Nanobody variants against the inhibitor of trypsin and Hageman factor

A negatively charged aspartate, set between two phenylalanines in a loop, stands out at this largely hydrophobic site on the inhibitor of trypsin and Hageman factor, a protein from flowering plants. Nothing here is measured in a lab: every structure and every effect is a computed prediction.

Target sequence: MSSECQGKSSWPELLGVSGATAVAIIERENPLVTAIIVPPGSSVIFDFCCDRVWVYVDNNGNVDRVPRIG

Starting nanobody sequence: ELQLVESGGGLVQAGGSLTVSCAASGFPDGINRMGWSRQAPGKERELVAAISDKGETNYADTVKGRFTISRDNAKNTLYLQMNSLKPEDTAMYYCAALVIYKKNGEYYLSVYWGQGTQVTVSG

A model of the two together, with the target as the first chain:
Amino acid sequence: MSSECQGKSSWPELLGVSGATAVAIIERENPLVTAIIVPPGSSVIFDFCCDRVWVYVDNNGNVDRVPRIG
Amino acid sequence: ELQLVESGGGLVQAGGSLTVSCAASGFPDGINRMGWSRQAPGKERELVAAISDKGETNYADTVKGRFTISRDNAKNTLYLQMNSLKPEDTAMYYCAALVIYKKNGEYYLSVYWGQGTQVTVSG
Repeated sequence: MSSECQGKSSWPELLGVSGATAVAIIERENPLVTAIIVPPGSSVIFDFCCDRVWVYVDNNGNVDRVPRIG
Repeated sequence: ELQLVESGGGLVQAGGSLTVSCAASGFPDGINRMGWSRQAPGKERELVAAISDKGETNYADTVKGRFTISRDNAKNTLYLQMNSLKPEDTAMYYCAALVIYKKNGEYYLSVYWGQGTQVTVSG
């Protein structure tokens, strides 16, 4: 069940985009997910969830990892 | 005001067991996820185990089958039962609380850390 996440699941094109812009695009392109901005230095994320996209940002607020469902 | 206080660390022989705990206070709206990370000297902090607000648990591969995370909702206390301890489990163990909040229409993760409790496994 959880291995069959629905809709677009990865946004490699958003690298370098502001966190706010990335959130807007992600939630528009897959309305089943909530995008959550992760500040630099966070290390407590190792579960998987089909309705969530972690948006990791650098110190300037720009996406520094490919956003994915998980 | 917001506090995470770890306890229960200590020195234990290889093959032994230990329970560490973390008391959370000052979180009136609750905590979305709690977990344990550890940091050995000269290494980056690594995730050990986490438990969601629904009770779903996750473990690092290196501790599966040996460690059990749990939470007492009445006491707002997080536990980690560590069995079959190995010298490589030696580290400072940190409690973390993850809170998701909304700001300007966007959701943000906020992470709160305790000060850590030392676990040393000898032999």

Residues are numbered sequentially along each chain, not by an antibody scheme. In the starting model, the target's aspartate, Asp47, forms a salt bridge with binder Arg33, while the binder's CDR3 lies along the target strand from Thr34 to Val38. Each candidate is made from the running best and compared with it, beginning with the starting design.

Asn58Leu, in the binder's CDR2, reduces predicted binding. The asparagine rests against target Asp47, whereas with leucine the complex cannot be modelled with confidence. A hydrocarbon side chain may be a poor neighbour for a carboxylate, which prefers water or polar partners.

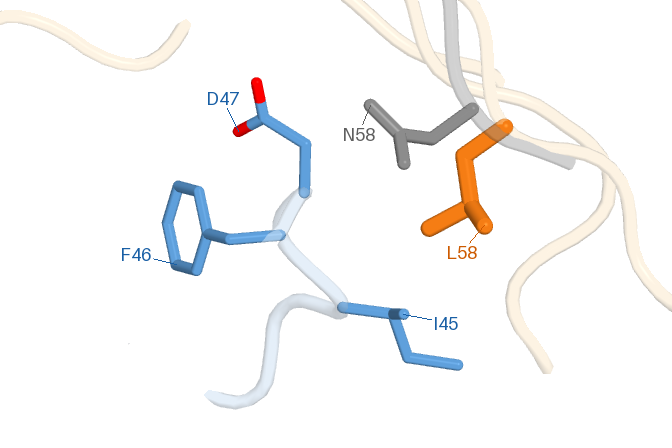
Binder mutation Asn58Leu, with the old side chain in gray, the new one in orange, and target Ile45, Phe46 and Asp47 in blue. The close-ups each come from a single predicted structure, whose polar contacts are dashed; a bond that most other predictions lack is treated as absent in the text.

With Asn58Val, predicted binding is reduced. The contact with target Asp47 again gives way to an uncertain placement of the binder. Valine is smaller than leucine, so the shared result suggests that lost polarity matters more than size.

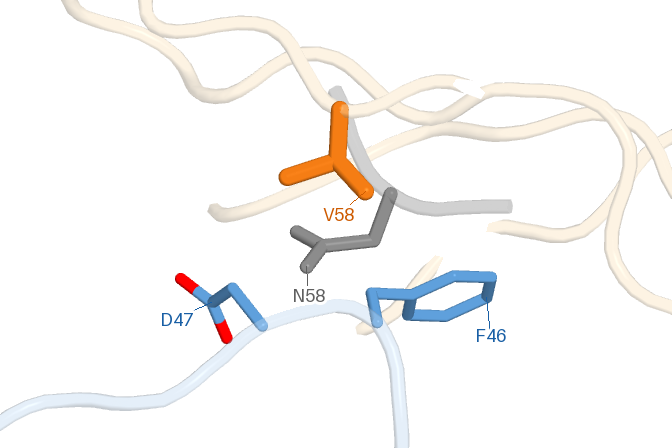
Binder mutation Asn58Val with target Phe46 and Asp47.

Tyr107Phe, in CDR3, leaves predicted binding essentially unchanged. Either ring lies against target Thr34 and Ile36, and the backbone hydrogen bond to target Ile37 persists. The hydroxyl therefore seems to add little, though the running best keeps its tyrosine.

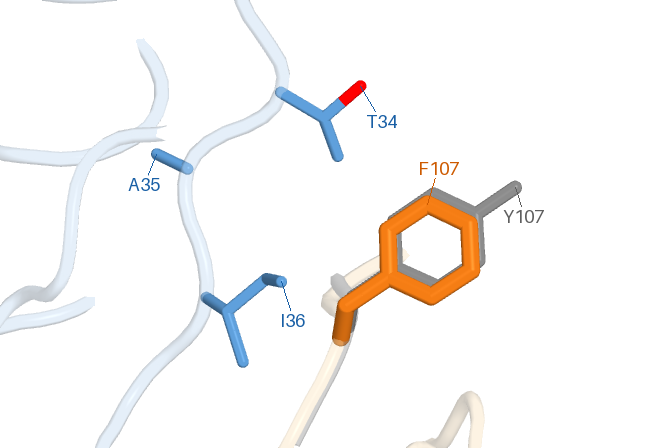
Binder mutation Tyr107Phe with target Thr34, Ala35 and Ile36.

The CDR3 mutation Val111Tyr greatly reduces predicted binding. The valine has no consistent contact with the target, and the tyrosine candidate yields no reliable model of the complex. A large ring may not fit here, but the contacts do not establish a cause.

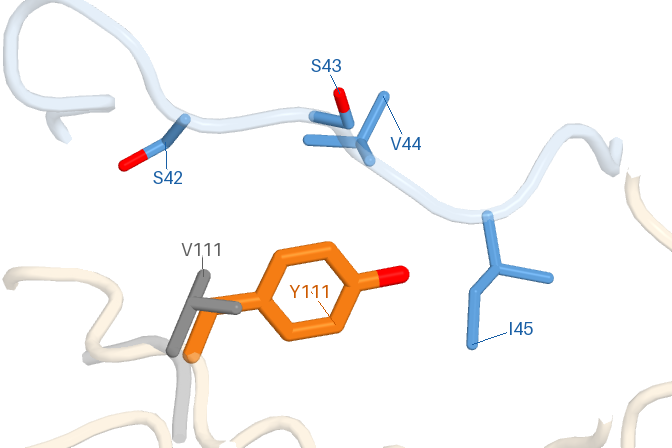
Binder mutation Val111Tyr with target Ser42, Ser43, Val44 and Ile45.

Leu109Ala, also in CDR3, greatly improves predicted binding and becomes the running best. Leucine presses against target Val38 and Trp54. Alanine gives up those contacts but keeps the backbone hydrogen bond to target Ile37, and binder Val111 now reaches target Val44. Leucine is plausibly too bulky for this spot, so that trimming it lets the neighbouring stretch of CDR3 settle onto the target.

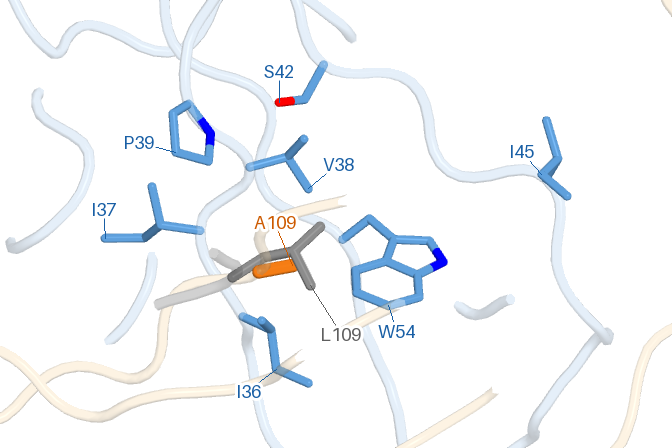
Binder mutation Leu109Ala with target residues including Ile37, Val38 and Trp54.

When the binder takes Tyr108Lys, predicted binding is sharply reduced. The tyrosine lies against target Ile37, while lysine leaves the binder without a dependable placement. A broad aromatic face probably covers that hydrophobic side chain in a way that a flexible, charged one cannot.

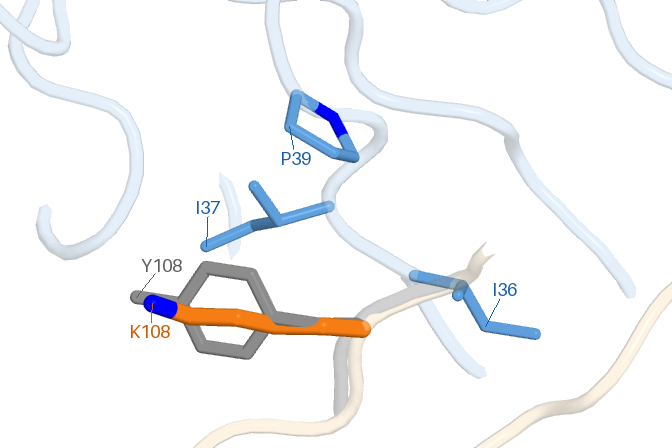
Binder mutation Tyr108Lys with target Ile36, Ile37 and Pro39.

A candidate combining Gly35Tyr in CDR1 with Ala50Ser and Asn58Asp in CDR2 leaves predicted binding about the same. Where glycine only grazes target Phe46, tyrosine lies against target Asp47 and hydrogen bonds to it. Binder positions 50 and 58 lose their respective contacts with target Phe46 and Asp47. Elsewhere, binder Val111 gains target Ile45, and binder Arg33 is no longer near the like charge of target Arg52. Gains and losses may cancel, and none of these mutations is carried forward.

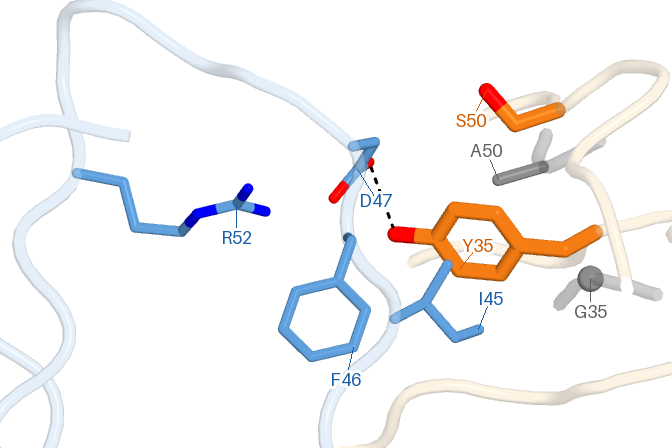
Binder mutations Gly35Tyr and Ala50Ser with target Ile45, Phe46, Asp47 and Arg52.

With Arg33Ser in CDR1 plus Lys103Val and Tyr107Leu in CDR3, predicted binding is effectively unchanged. Serine only brushes target Asp47, giving up the salt bridge but also removing a positive charge near target Arg52. Binder position 103 has no lasting contact either way. Binder Leu107 loses target Thr34 while retaining Ile36 and the backbone bond to Ile37, and binder Asn58 gains a hydrogen bond to the backbone of target Phe46. The salt bridge appears dispensable, at least in this combination. The running best stays as it is.

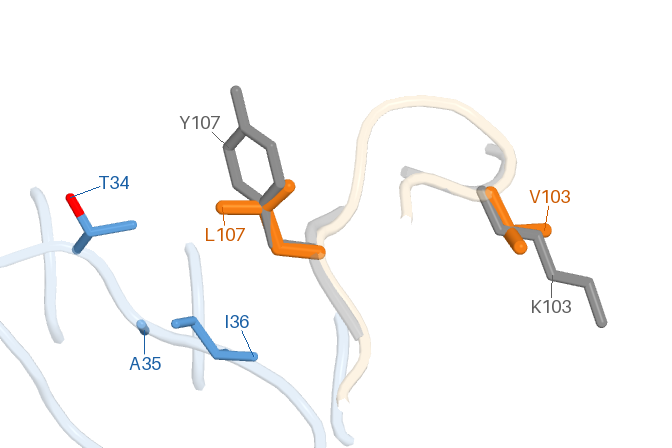
Binder mutations Tyr107Leu and Lys103Val with target Thr34, Ala35 and Ile36.

Gly35Met reduces predicted binding. Glycine's faint touch on target Phe46 disappears, and methionine finds no regular partner on the target. It may add bulk with nothing in return, unlike the earlier tyrosine with its hydrogen bond.

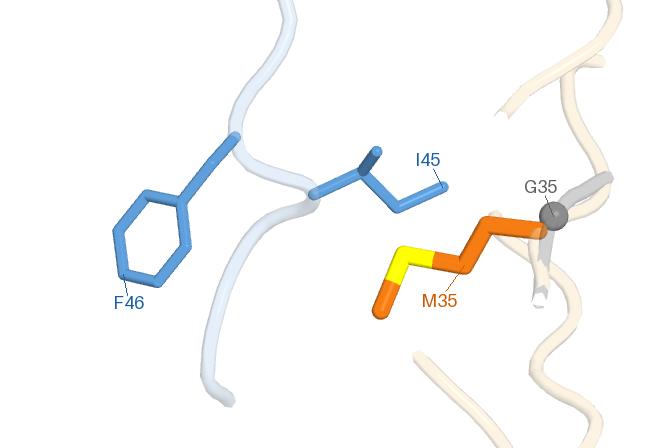
Binder mutation Gly35Met with target Ile45 and Phe46.

Tyr101Gln, in CDR3, makes no appreciable difference to predicted binding and is not kept. Tyrosine only skims target Pro39, and glutamine makes no persistent contact, which suggests a position at the margin of the interface.

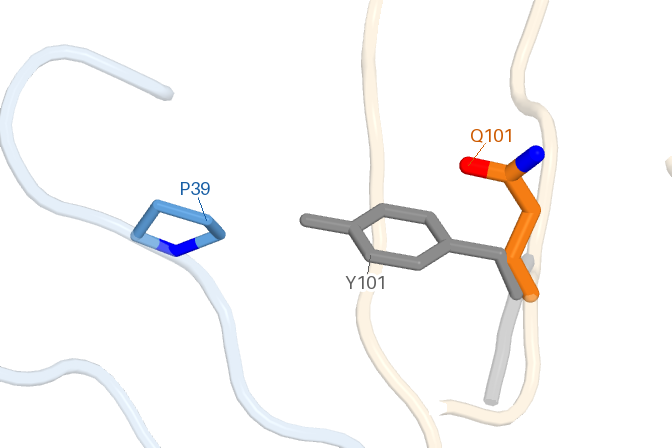
Binder mutation Tyr101Gln with target Pro39.

Together, the CDR3 mutations Glu106Leu, Ala109Val and Ser110Arg improve predicted binding, giving a new running best. Binder Leu106 keeps the glutamate's contacts with target Ala20 and Ile37 and adds Val23, a nonpolar patch spanning helix and strand that should suit leucine better than a charge. Binder Val109 retains the backbone bond to target Ile37 and reaches Val38 and Trp54. Neither serine nor arginine at 110 holds a contact. Elsewhere, binder Ala50 meets target Asp47, binder Leu98 meets target Ile45, and binder Trp113 hydrogen bonds to target Ser43. This candidate alone cannot apportion the credit.

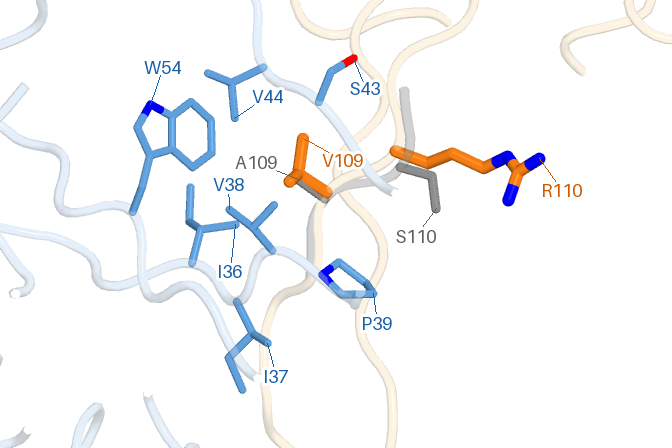
Binder mutations Ala109Val and Ser110Arg with target residues including Ile37, Val38 and Trp54.

Under the reversion Arg110Ser, predicted binding is practically unchanged. Neither side chain engages the target consistently, so the preceding gain probably comes from binder position 106, 109 or both. The running best retains Arg110.

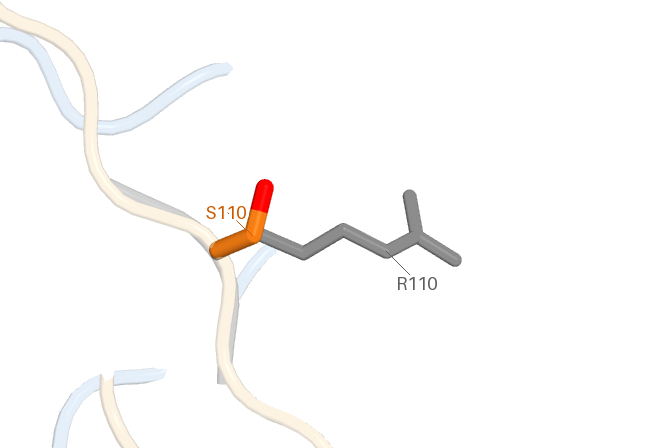
Binder mutation Arg110Ser, with no target residue near enough to draw.

For Gly35Leu, predicted binding is reduced. Both residues make only glancing contact with target Ile45, but their surroundings shift. Binder Ala50 loses target Asp47, binder Ala96 and Leu98 lose target Ile45, and that leucine meets target Phe46 instead. As with methionine, nonpolar bulk at 35 seems to bring nothing useful, and here it appears to unsettle nearby packing.

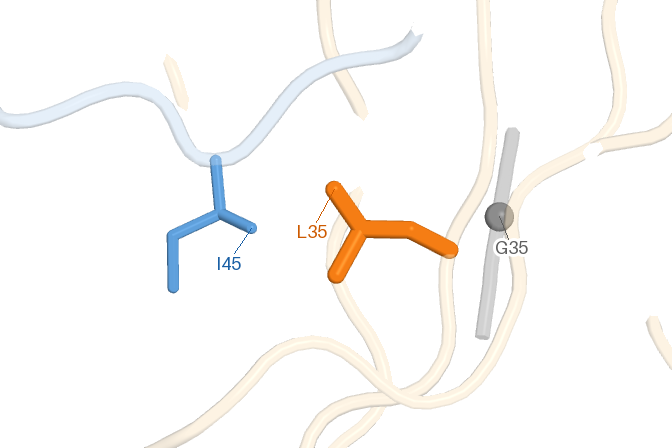
Binder mutation Gly35Leu with target Ile45.

Tyr101Trp leaves predicted binding roughly where it is and is not carried forward. The larger ring still only grazes target Pro39. Contacts of binder Leu98 with target Ile45 and binder Ile100 with target Ile36 drop away at no evident cost.

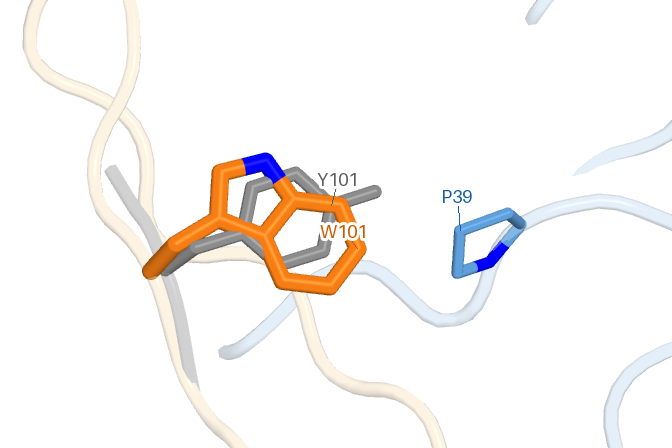
Binder mutation Tyr101Trp with target Pro39.

Leu98Val, near the start of CDR3, improves predicted binding and joins the running best. Leucine touches target Ile45 and Trp54, whereas valine touches only Ile45. Binder Val111 and Trp113 now also close against target Ile45, while binder Ala96 loses it. The shorter side chain may let this target isoleucine nest more snugly in the binder.

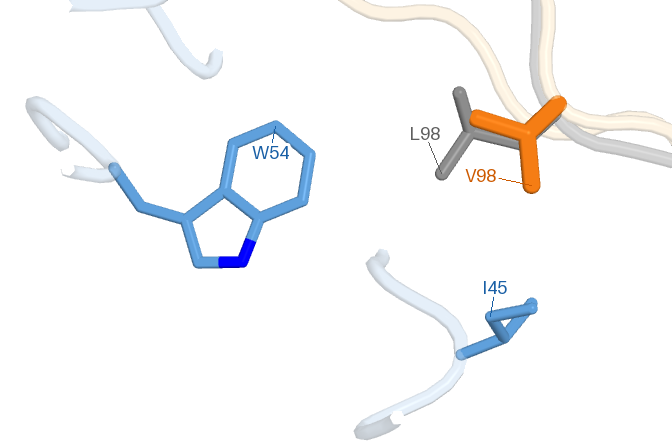
Binder mutation Leu98Val with target Ile45 and Trp54.

With Val109Ala, predicted binding is greatly reduced. Alanine keeps the backbone bond to target Ile37 and the contact with Trp54, but loses Val38. Binder Val111 and Trp113 both come away from target Ile45, and binder Leu47 shifts from target Asp47 to Phe46. New contacts of binder Ile100 with target Trp54 and binder Tyr107 with target Thr34 do not compensate. Since alanine outperforms leucine earlier, valine may be the intermediate size that fills the space without crowding it, although the two comparisons involve different surrounding sequences.

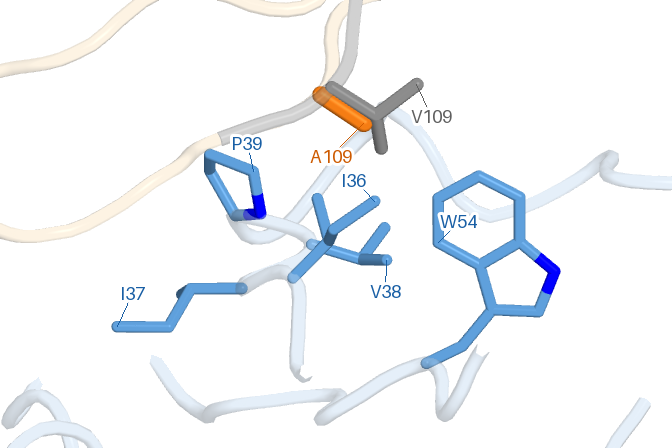
Binder mutation Val109Ala with target Ile36, Ile37, Val38, Pro39 and Trp54.

The best design overall is the Leu98Val candidate, which differs from the start by Leu98Val, Glu106Leu, Leu109Val and Ser110Arg. Its predicted binding is greatly improved over the starting design, and its interface is modelled with confidence.

Final sequence: ELQLVESGGGLVQAGGSLTVSCAASGFPDGINRMGWSRQAPGKERELVAAISDKGETNYADTVKGRFTISRDNAKNTLYLQMNSLKPEDTAMYYCAAVVIYKKNGLYYVRVYWGQGTQVTVSG

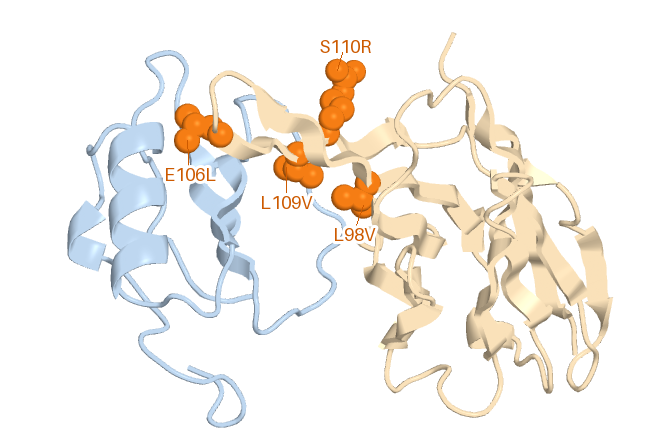
The whole final complex, with the target in pale blue, the binder in pale orange and the side chains that differ from the start as orange spheres.

The predictions favor a CDR3 that pairs with the backbone of target Ile37 through binder positions 107 and 109 and presents well-sized hydrophobic side chains around it. Valine is preferred at 109, against target Val38 and Trp54, and at 98, where it surrounds target Ile45 together with binder Val111 and Trp113. Binder Tyr108 covers target Ile37. Leucine at 106 suits the patch around target Ala20 and Val23, though it is never tested alone. Near target Asp47, the predictions lean toward a polar residue at binder position 58. Binder positions 101, 107 and 110 tolerate the substitutions tried, and Arg33 can be replaced in at least one combination.

The predictions disfavor leucine or valine at binder position 58, methionine or leucine at 35, lysine at 108 and tyrosine at 111. At 109 they call for a close match in size, with leucine apparently too large in the starting design and alanine too small in the final one.